Fitting a nanobody to a thioesterase family protein

A glutamate sits between a proline and a threonine on a loop of our target, a thioesterase family protein from Bacteroidota. This acidic loop and the nearby strands form the site. All structures and outcomes here are computed, and none has been measured.

The target sequence is: MNKFQLKIKPKASDFDAMDHINNVVYLQWVQDVAEAHWKHISGENDDQINLWVALRHEIDYKKEIKPDEKIVAETWVNSMEGVRSERMTRIFNPETDQTKAEARTFWCLLDAKSKRPKRIPEEMKRRYGTI

The starting nanobody is: QVQLVETGGGLVQAGGSLRLSCVASGGTISTYSMGWFRQAPGKERDFVAGIRADDGSTYYQDSVKGRFTISRDNAKNTVYLQMNSLKPEDTAVYYCKALFLGDGGADTLSIVWGRGTLVTVSS

A model of the two together, with the target as the first chain:
């Protein structure tokens, strides 16, 4: 499986009055790293013909993130079957290896023009390292 | 590719001291943030101490603050962990880690681990 990392810099606005990251912000980071991973493996025209939509996020919050902590979102596609993929994401401090959150996201591949589900091509599976 | 080899482990009585060394080869470590981790039998690997590449700042797990000191000697391509006032709960295999954080993309994170060195603290 091909892992992809994105450095995350939490903003002051991401913290609530109790210095906790708002739960919605974790979801934004999960989506950000997935999008960046897609951009990394996709070809020049893939965004014109392919559209990924999230069907479900499952997020476990493990440890709180303190201000000034270094944070990385690491993601990989665990499986691709038919029109759907199962994506895993780990949000962690790379200096201490402390996991802050873990997520599993189910995505569906659509034809960008018709908006109908389409079968994931084998070339795409190879680029993500699921085959 | 950078390779890391830890030395200096051994058997020591509680209250004693040891100095661990992590020697790098196949590349320089001056641009890497370096750290020490440890794994006791049956437990997950835990962070112990780190030293940052950019400003040389050090940071420690609470249980070792005041007892352990991380340092680096870039001329010798080596990182040290000075362990004082050792306790039986410090018994573990100690691992050196090199970390590089780049600018975005699939090659933004580079981690290299050493093979570990055993520290046993007897009561």
């Amino acid at each position: 499986m091909n892992k992809f990392q994105l450095k995350i810099k939490p903003k002051a606005s991401d913290f609530d009055a109790m210095d906790h990251i708002n739960n919605v912000v974790y979801l934004q980071w999960v989506q950000d790293v997935a999008e960046a991973h897609w951009k990394h493996i996709s070809g020049e025209n893939d965004d014109q013909i392919n559209l990924w939509v999230a069907l479900r996020h499952e997020i476990d919050y493990k440890k709180e993130i303190k201000p000034d902590e270094k944070i990385v979102a690491e993601t990989w596609v665990n499986s691709m079957e038919g029109v759907r993929s199962e994506r895993m994401t780990r949000i962690f401090n790379p200096e201490t290896d402390q996991t802050k959150a873990e997520a599993r996201t189910f995505w569906c591949l659509l034809d960008a023009k018709s908006k109908r589900p389409k079968r994931i091509p084998e070339e795409m599976k190879r680029r993500y390292g699921t085959i | 590719q950078v390779q890391l080899v830890e030395t200096g482990g051994g058997l020591v009585q509680a209250g004693g001291s040891l100095r661990l060394s992590c020697v790098a080869s196949g590349g320089t470590i001056s641009t890497y943030s370096m750290g020490w981790f440890r794994q006791a039998p049956g437990k997950e690997r835990d962070f112990v101490a780190g030293i940052r590449a950019d400003d040389g700042s050090t940071y420690y797990q609470d249980s070792v603050k005041g007892r352990f000191t991380i340092s680096r000697d870039n001329a010798k391509n080596t990182v040290y962990l000075q362990m004082n006032s050792l306790k039986p709960e410090d018994t573990a295999v100690y691992y050196c880690k090199a970390l590089f954080l780049g600018d975005g993309g699939a090659d933004t994170l580079s981690i290299v681990w050493g093979r570990g060195t055993l520290v046993t603290v007897s009561s």

Numbering runs sequentially along each chain, without an antibody scheme. The glutamate is target E95, and it forms a salt bridge with R52 in the binder's CDR2 loop. Binder K97 pairs with target D97, framework residues F37 and F47 rest against target T96, and CDR3 reaches across the strands.

We begin with L101W, D107Q and T108I, all in CDR3, and the variant ranks better. Tryptophan keeps leucine's contacts with target K70 and P94 and adds K7 and V72. Where threonine only grazed target Q5, isoleucine lies against Q5, L6, K7 and V72, and the backbones of binder residues 106, 108 and 109 now hydrogen-bond to Q5. Binder Q107 makes little contact. Fuller nonpolar packing probably helps seat the loop, though no mutation is isolated. This becomes the working design.

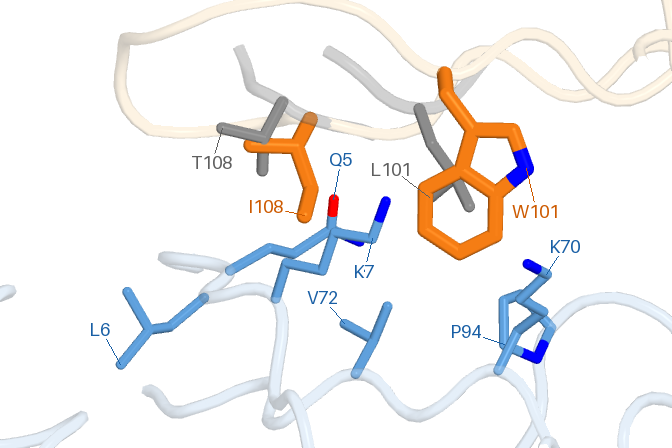
L101W and T108I near target Q5, K7, V72 and P94, with old side chains gray, new ones orange and target residues blue. Only one of the repeated predictions is pictured each time, with dashes for its possible hydrogen bonds; a bond that most other predictions lack is treated as absent in the text.

With D55G, F100R and Q107D, the ranking is about the same, so the working design stays. Binder positions 55 and 100 have no lasting contact before or after, and 107 only brushes target Q5. Binder R52 gains a hydrogen bond to the backbone of target D68 while binder L109 loses its bond to target Q5, perhaps an even trade.

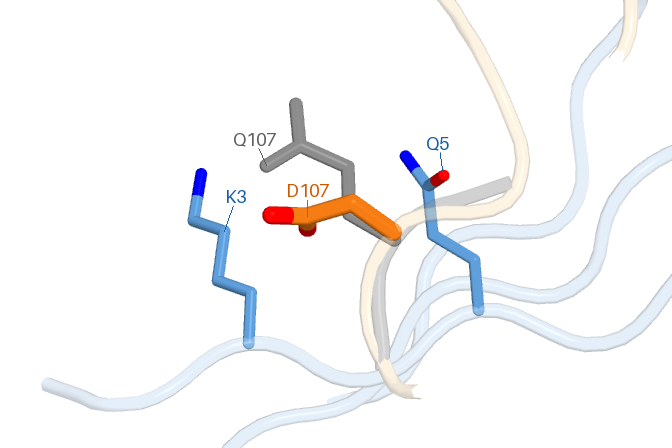
Q107D beside target K3 and Q5.

The pair R52I and A106Y ranks far worse. No reliable pose emerges, so we can only infer why. Isoleucine cannot form arginine's salt bridge to target E95, and tyrosine may be too bulky where alanine fits against target H40 and bonds to the Q5 backbone.

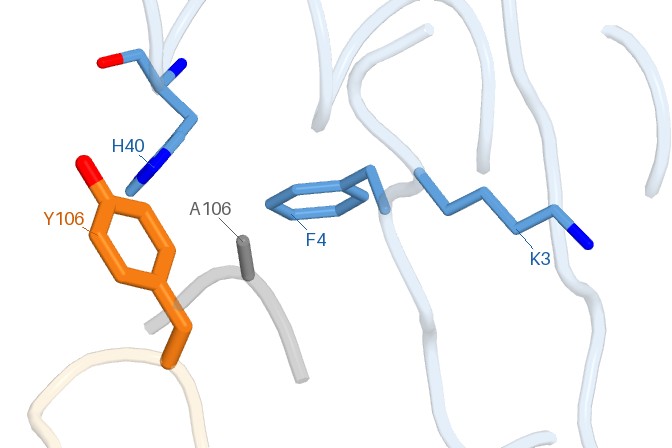
A106Y laid onto the working design's pose, near target K3, F4 and H40.

Combining L99M and G105N gives a variant that ranks worse. Methionine keeps leucine's contact with target P94 but loses E95. Asparagine skims only target H40, where glycine also skimmed F4 and Q5. Binder K97 loses its salt bridge and binder A106 lets go of the target, suggesting a disturbance along CDR3.

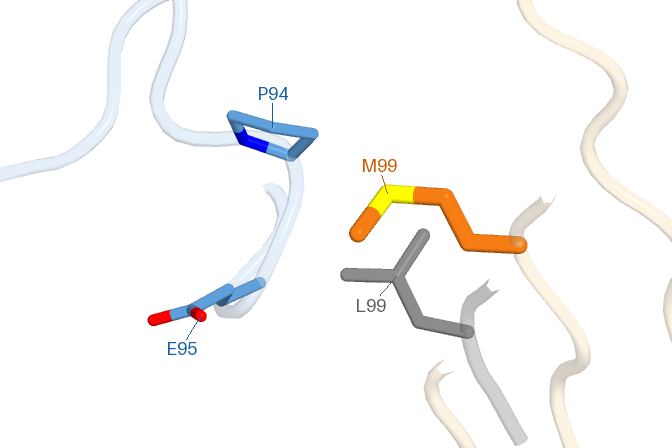
L99M beside target P94 and E95.

Next, W101Y, G105K and A106L together rank worse. Tyrosine retains tryptophan's contacts and adds hydrogen bonds to the backbones of target I8 and I71, but the pose moves. The new lysine finds no steady partner, binder residues 106 and 108 lose their bonds to target Q5, and the salt bridge to target D97 breaks. These losses seem to outweigh the local gain.

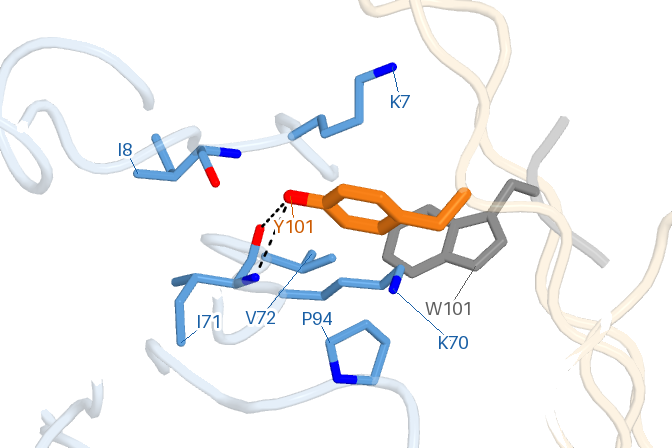
W101Y among target K7, I8, K70, I71, V72 and P94.

In CDR2, D54W with Y59F ranks far worse. The complex cannot be modelled with confidence. Aspartate lay at the fringe of target K70, and tyrosine rested on target E95 and T96. Adding bulk and removing polar groups may suit this charged patch poorly, but the cause is unresolved.

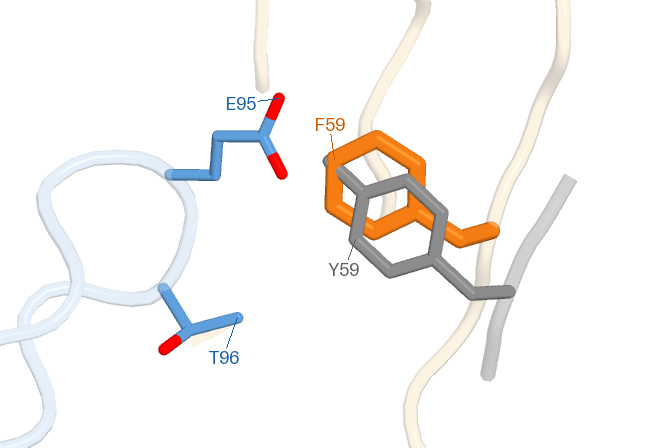
Y59F beside target E95 and T96.

The variant carrying Y59L, L99G and I108L ranks far worse. It has no dependable pose. Glycine removes the side chain that covered target P94 and E95, position 59 loses its ring, and leucine reshapes the residue lying on the target's strands. Any of these could loosen the fit.

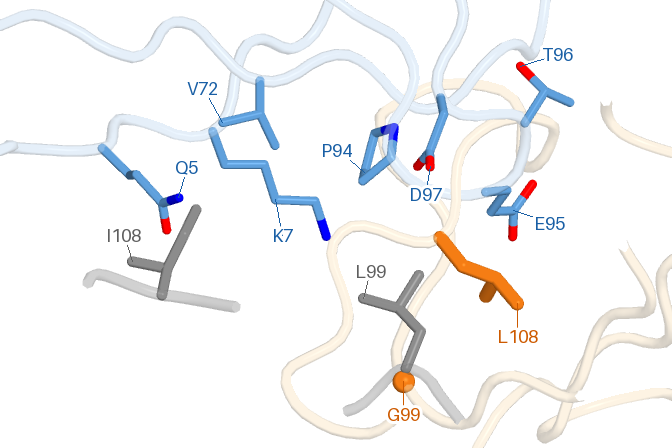
I108L and L99G laid onto the working design's pose, near target Q5, V72, P94 and E95.

R52H and G105E make the design rank far worse. Histidine hydrogen-bonds to target E95 but, being shorter and mostly neutral, does not replace the salt bridge. The new glutamate has no stable contact. The salt bridge to target D97 also goes, as do the bonds from binder A106 and I108 to target Q5.

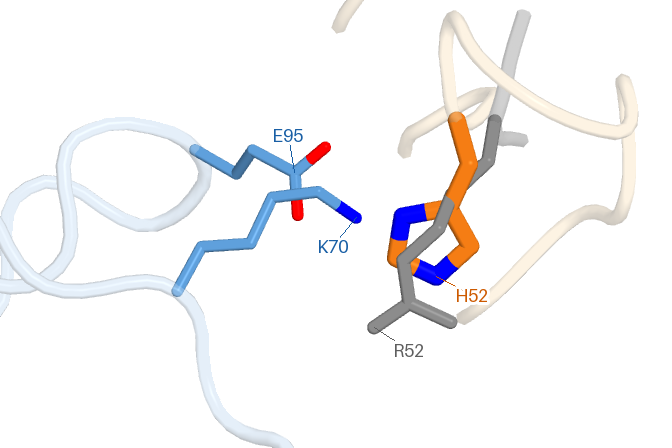
R52H beside target K70 and E95.

With G105I and I108L, the design ranks worse. The binder shifts, and both new residues hydrogen-bond through their backbones to target K7. Position 108 gives up its broad packing on the strands, binder A106 loses its hold, and the bridge to target D97 opens. The new bonds apparently do not compensate.

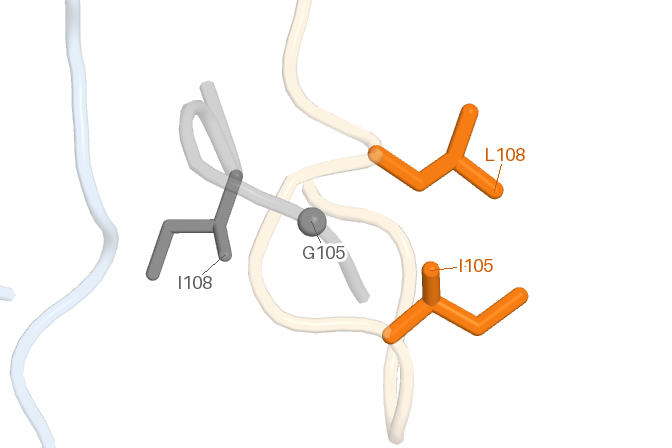
I108L and G105I, with the old binder laid onto the new pose.

The combination of L99Y, G105L and I108L ranks far worse. In an altered pose, tyrosine hydrogen-bonds to target E95 but leaves P94. Binder L105 hardly reaches target K7, and binder L108 has no persistent contact. Again the A106 contacts and K97 salt bridge of the binder disappear.

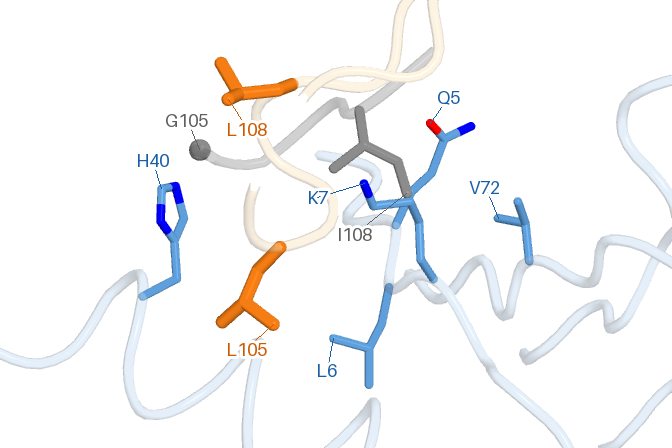
I108L and G105L with target Q5, L6, K7, H40 and V72.

Pairing R52Y with G105S ranks far worse. No trustworthy pose is available. Tyrosine lacks the positive charge that matched target E95, and even serine may restrict a turn that glycine allows near target F4, Q5 and H40.

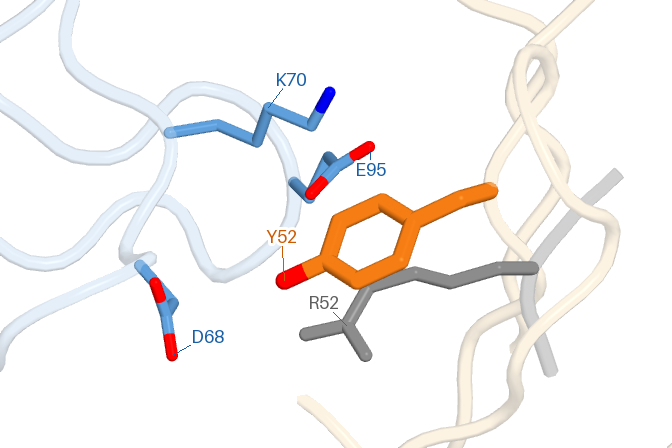
R52Y near target D68, K70 and E95.

For R52K with A106Y, the ranking is far worse. The binder's placement is again uncertain. Lysine preserves the charge facing target E95, so charge alone does not rescue this pair. Arginine's reach may matter, tyrosine may crowd target H40, or both.

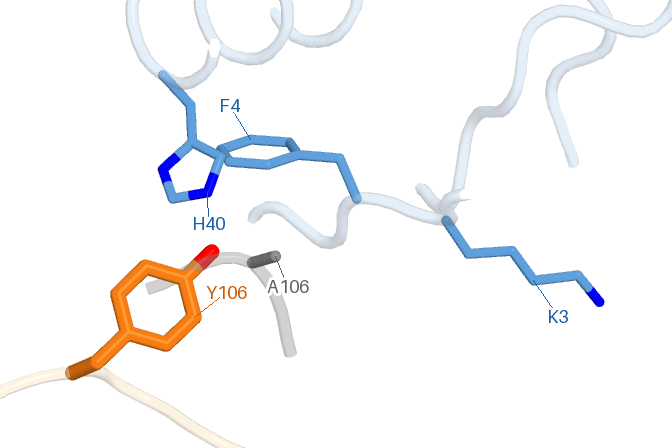
A106Y overlaid on the working design's pose, beside target K3, F4 and H40.

Together, Y59H, L99Y and Q107L rank far worse. Histidine largely withdraws from target E95 and T96, while positions 99 and 107 keep their former partners. Farther along CDR3, A106 loses target Q5 and H40, and I108 loses target L6. The larger ring at 99 may displace the loop, though it is not tested alone.

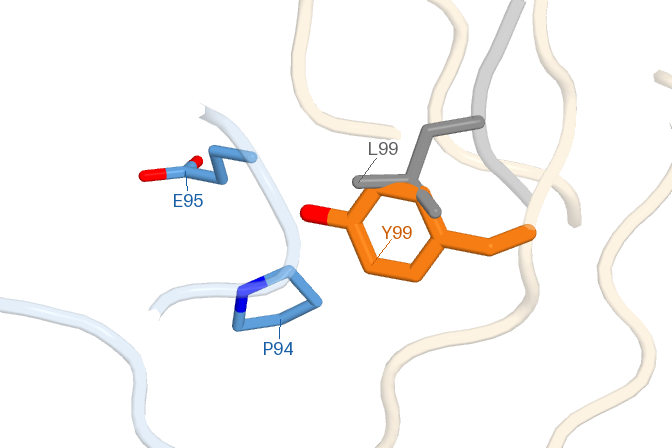
L99Y beside target P94 and E95.

The pair Y59H and W101Y ranks better. Both residues touch less: histidine only grazes target E95, and tyrosine keeps target K7 and P94 but leaves K70 and V72. Binder R52, however, gains a hydrogen bond to the backbone of target D68 and settles against K70 despite their like charges. Both mutations appeared earlier in poorer variants, and the difference may be that the bonds to target Q5 now survive. This is the new working design.

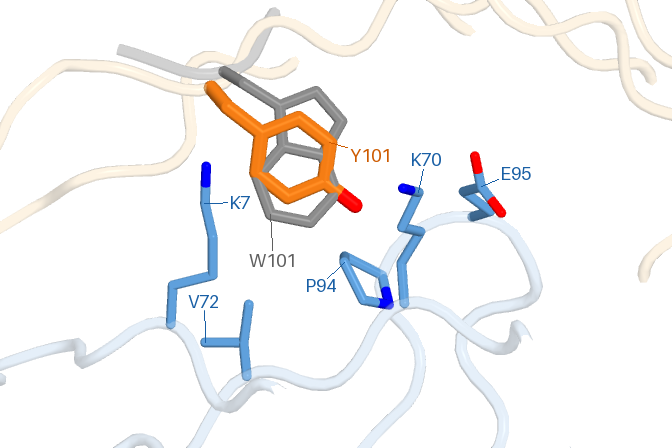
W101Y among target K7, K70, V72, P94 and E95.

Adding T31S in CDR1 and G102R in CDR3 gives a variant that ranks better. Neither position holds a steady contact with the target before or after, so the contacts do not explain the gain. Both mutations are carried forward.

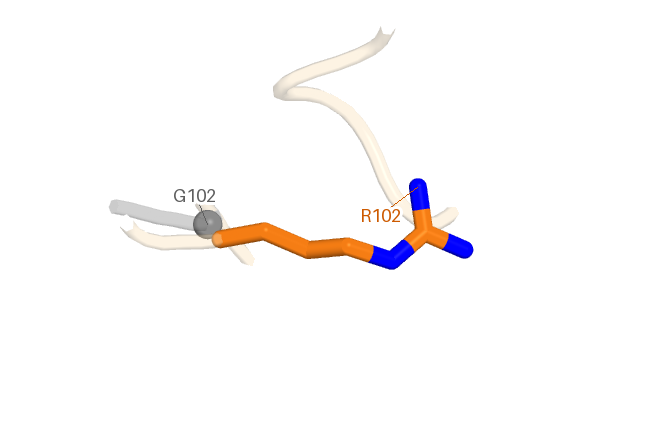
G102R, with no target residue close enough to draw.

With S33M, K97Y and Y101V, the design ranks far worse. No convincing pose is found. Replacing lysine removes the charge paired with target D97 and the amine bonded to the P94 backbone. Methionine adds bulk where serine just reached target E95, and valine may fall short of target K7. Their effects cannot be separated.

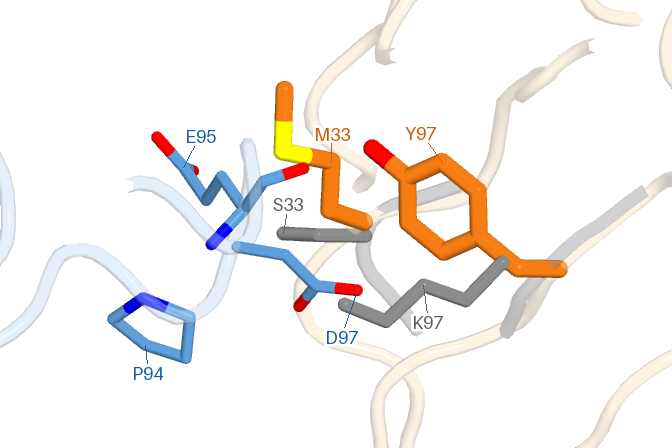
K97Y and S33M laid onto the working design's pose, near target P94, E95 and D97.

The best design therefore carries T31S, Y59H, L101Y, G102R, D107Q and T108I. It ranks far better than the start, and its interface is predicted with confidence.

Its sequence is: QVQLVETGGGLVQAGGSLRLSCVASGGTISSYSMGWFRQAPGKERDFVAGIRADDGSTHYQDSVKGRFTISRDNAKNTVYLQMNSLKPEDTAVYYCKALFYRDGGAQILSIVWGRGTLVTVSS

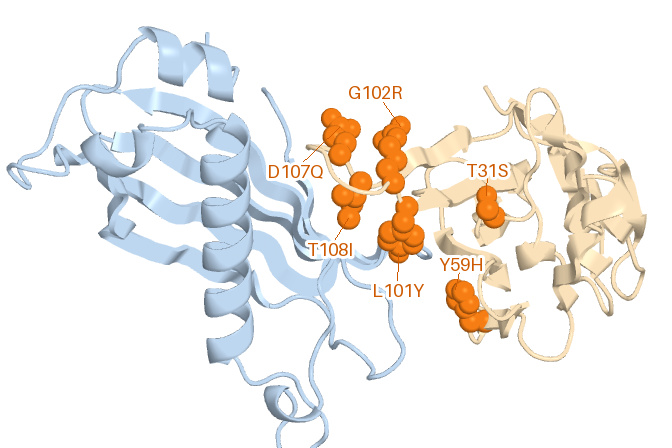
The final complex, with the target pale blue, the binder pale orange and side chains that differ from the start as orange spheres.

What does this target want from a binder? At its acidic loop, the predictions favor positive partners: arginine at binder position 52 for target E95, and lysine at 97 for target D97. Around those salt bridges, binder L99, F37 and F47 supply nonpolar cover. Along the strands, they favor isoleucine at 108, leucine at 109 and a small alanine at 106, each with its backbone hydrogen-bonded to target Q5. An aromatic residue at binder 101 lies against target K7, and glycine at binder 105 probably lets the loop turn.

The predictions argue against replacing binder R52, K97, L99 or G105, enlarging A106, or exchanging I108 for leucine, although these changes are seen only in combinations. Above all, they disfavor new contacts gained at the expense of the salt bridges or the binder's backbone hold on target Q5.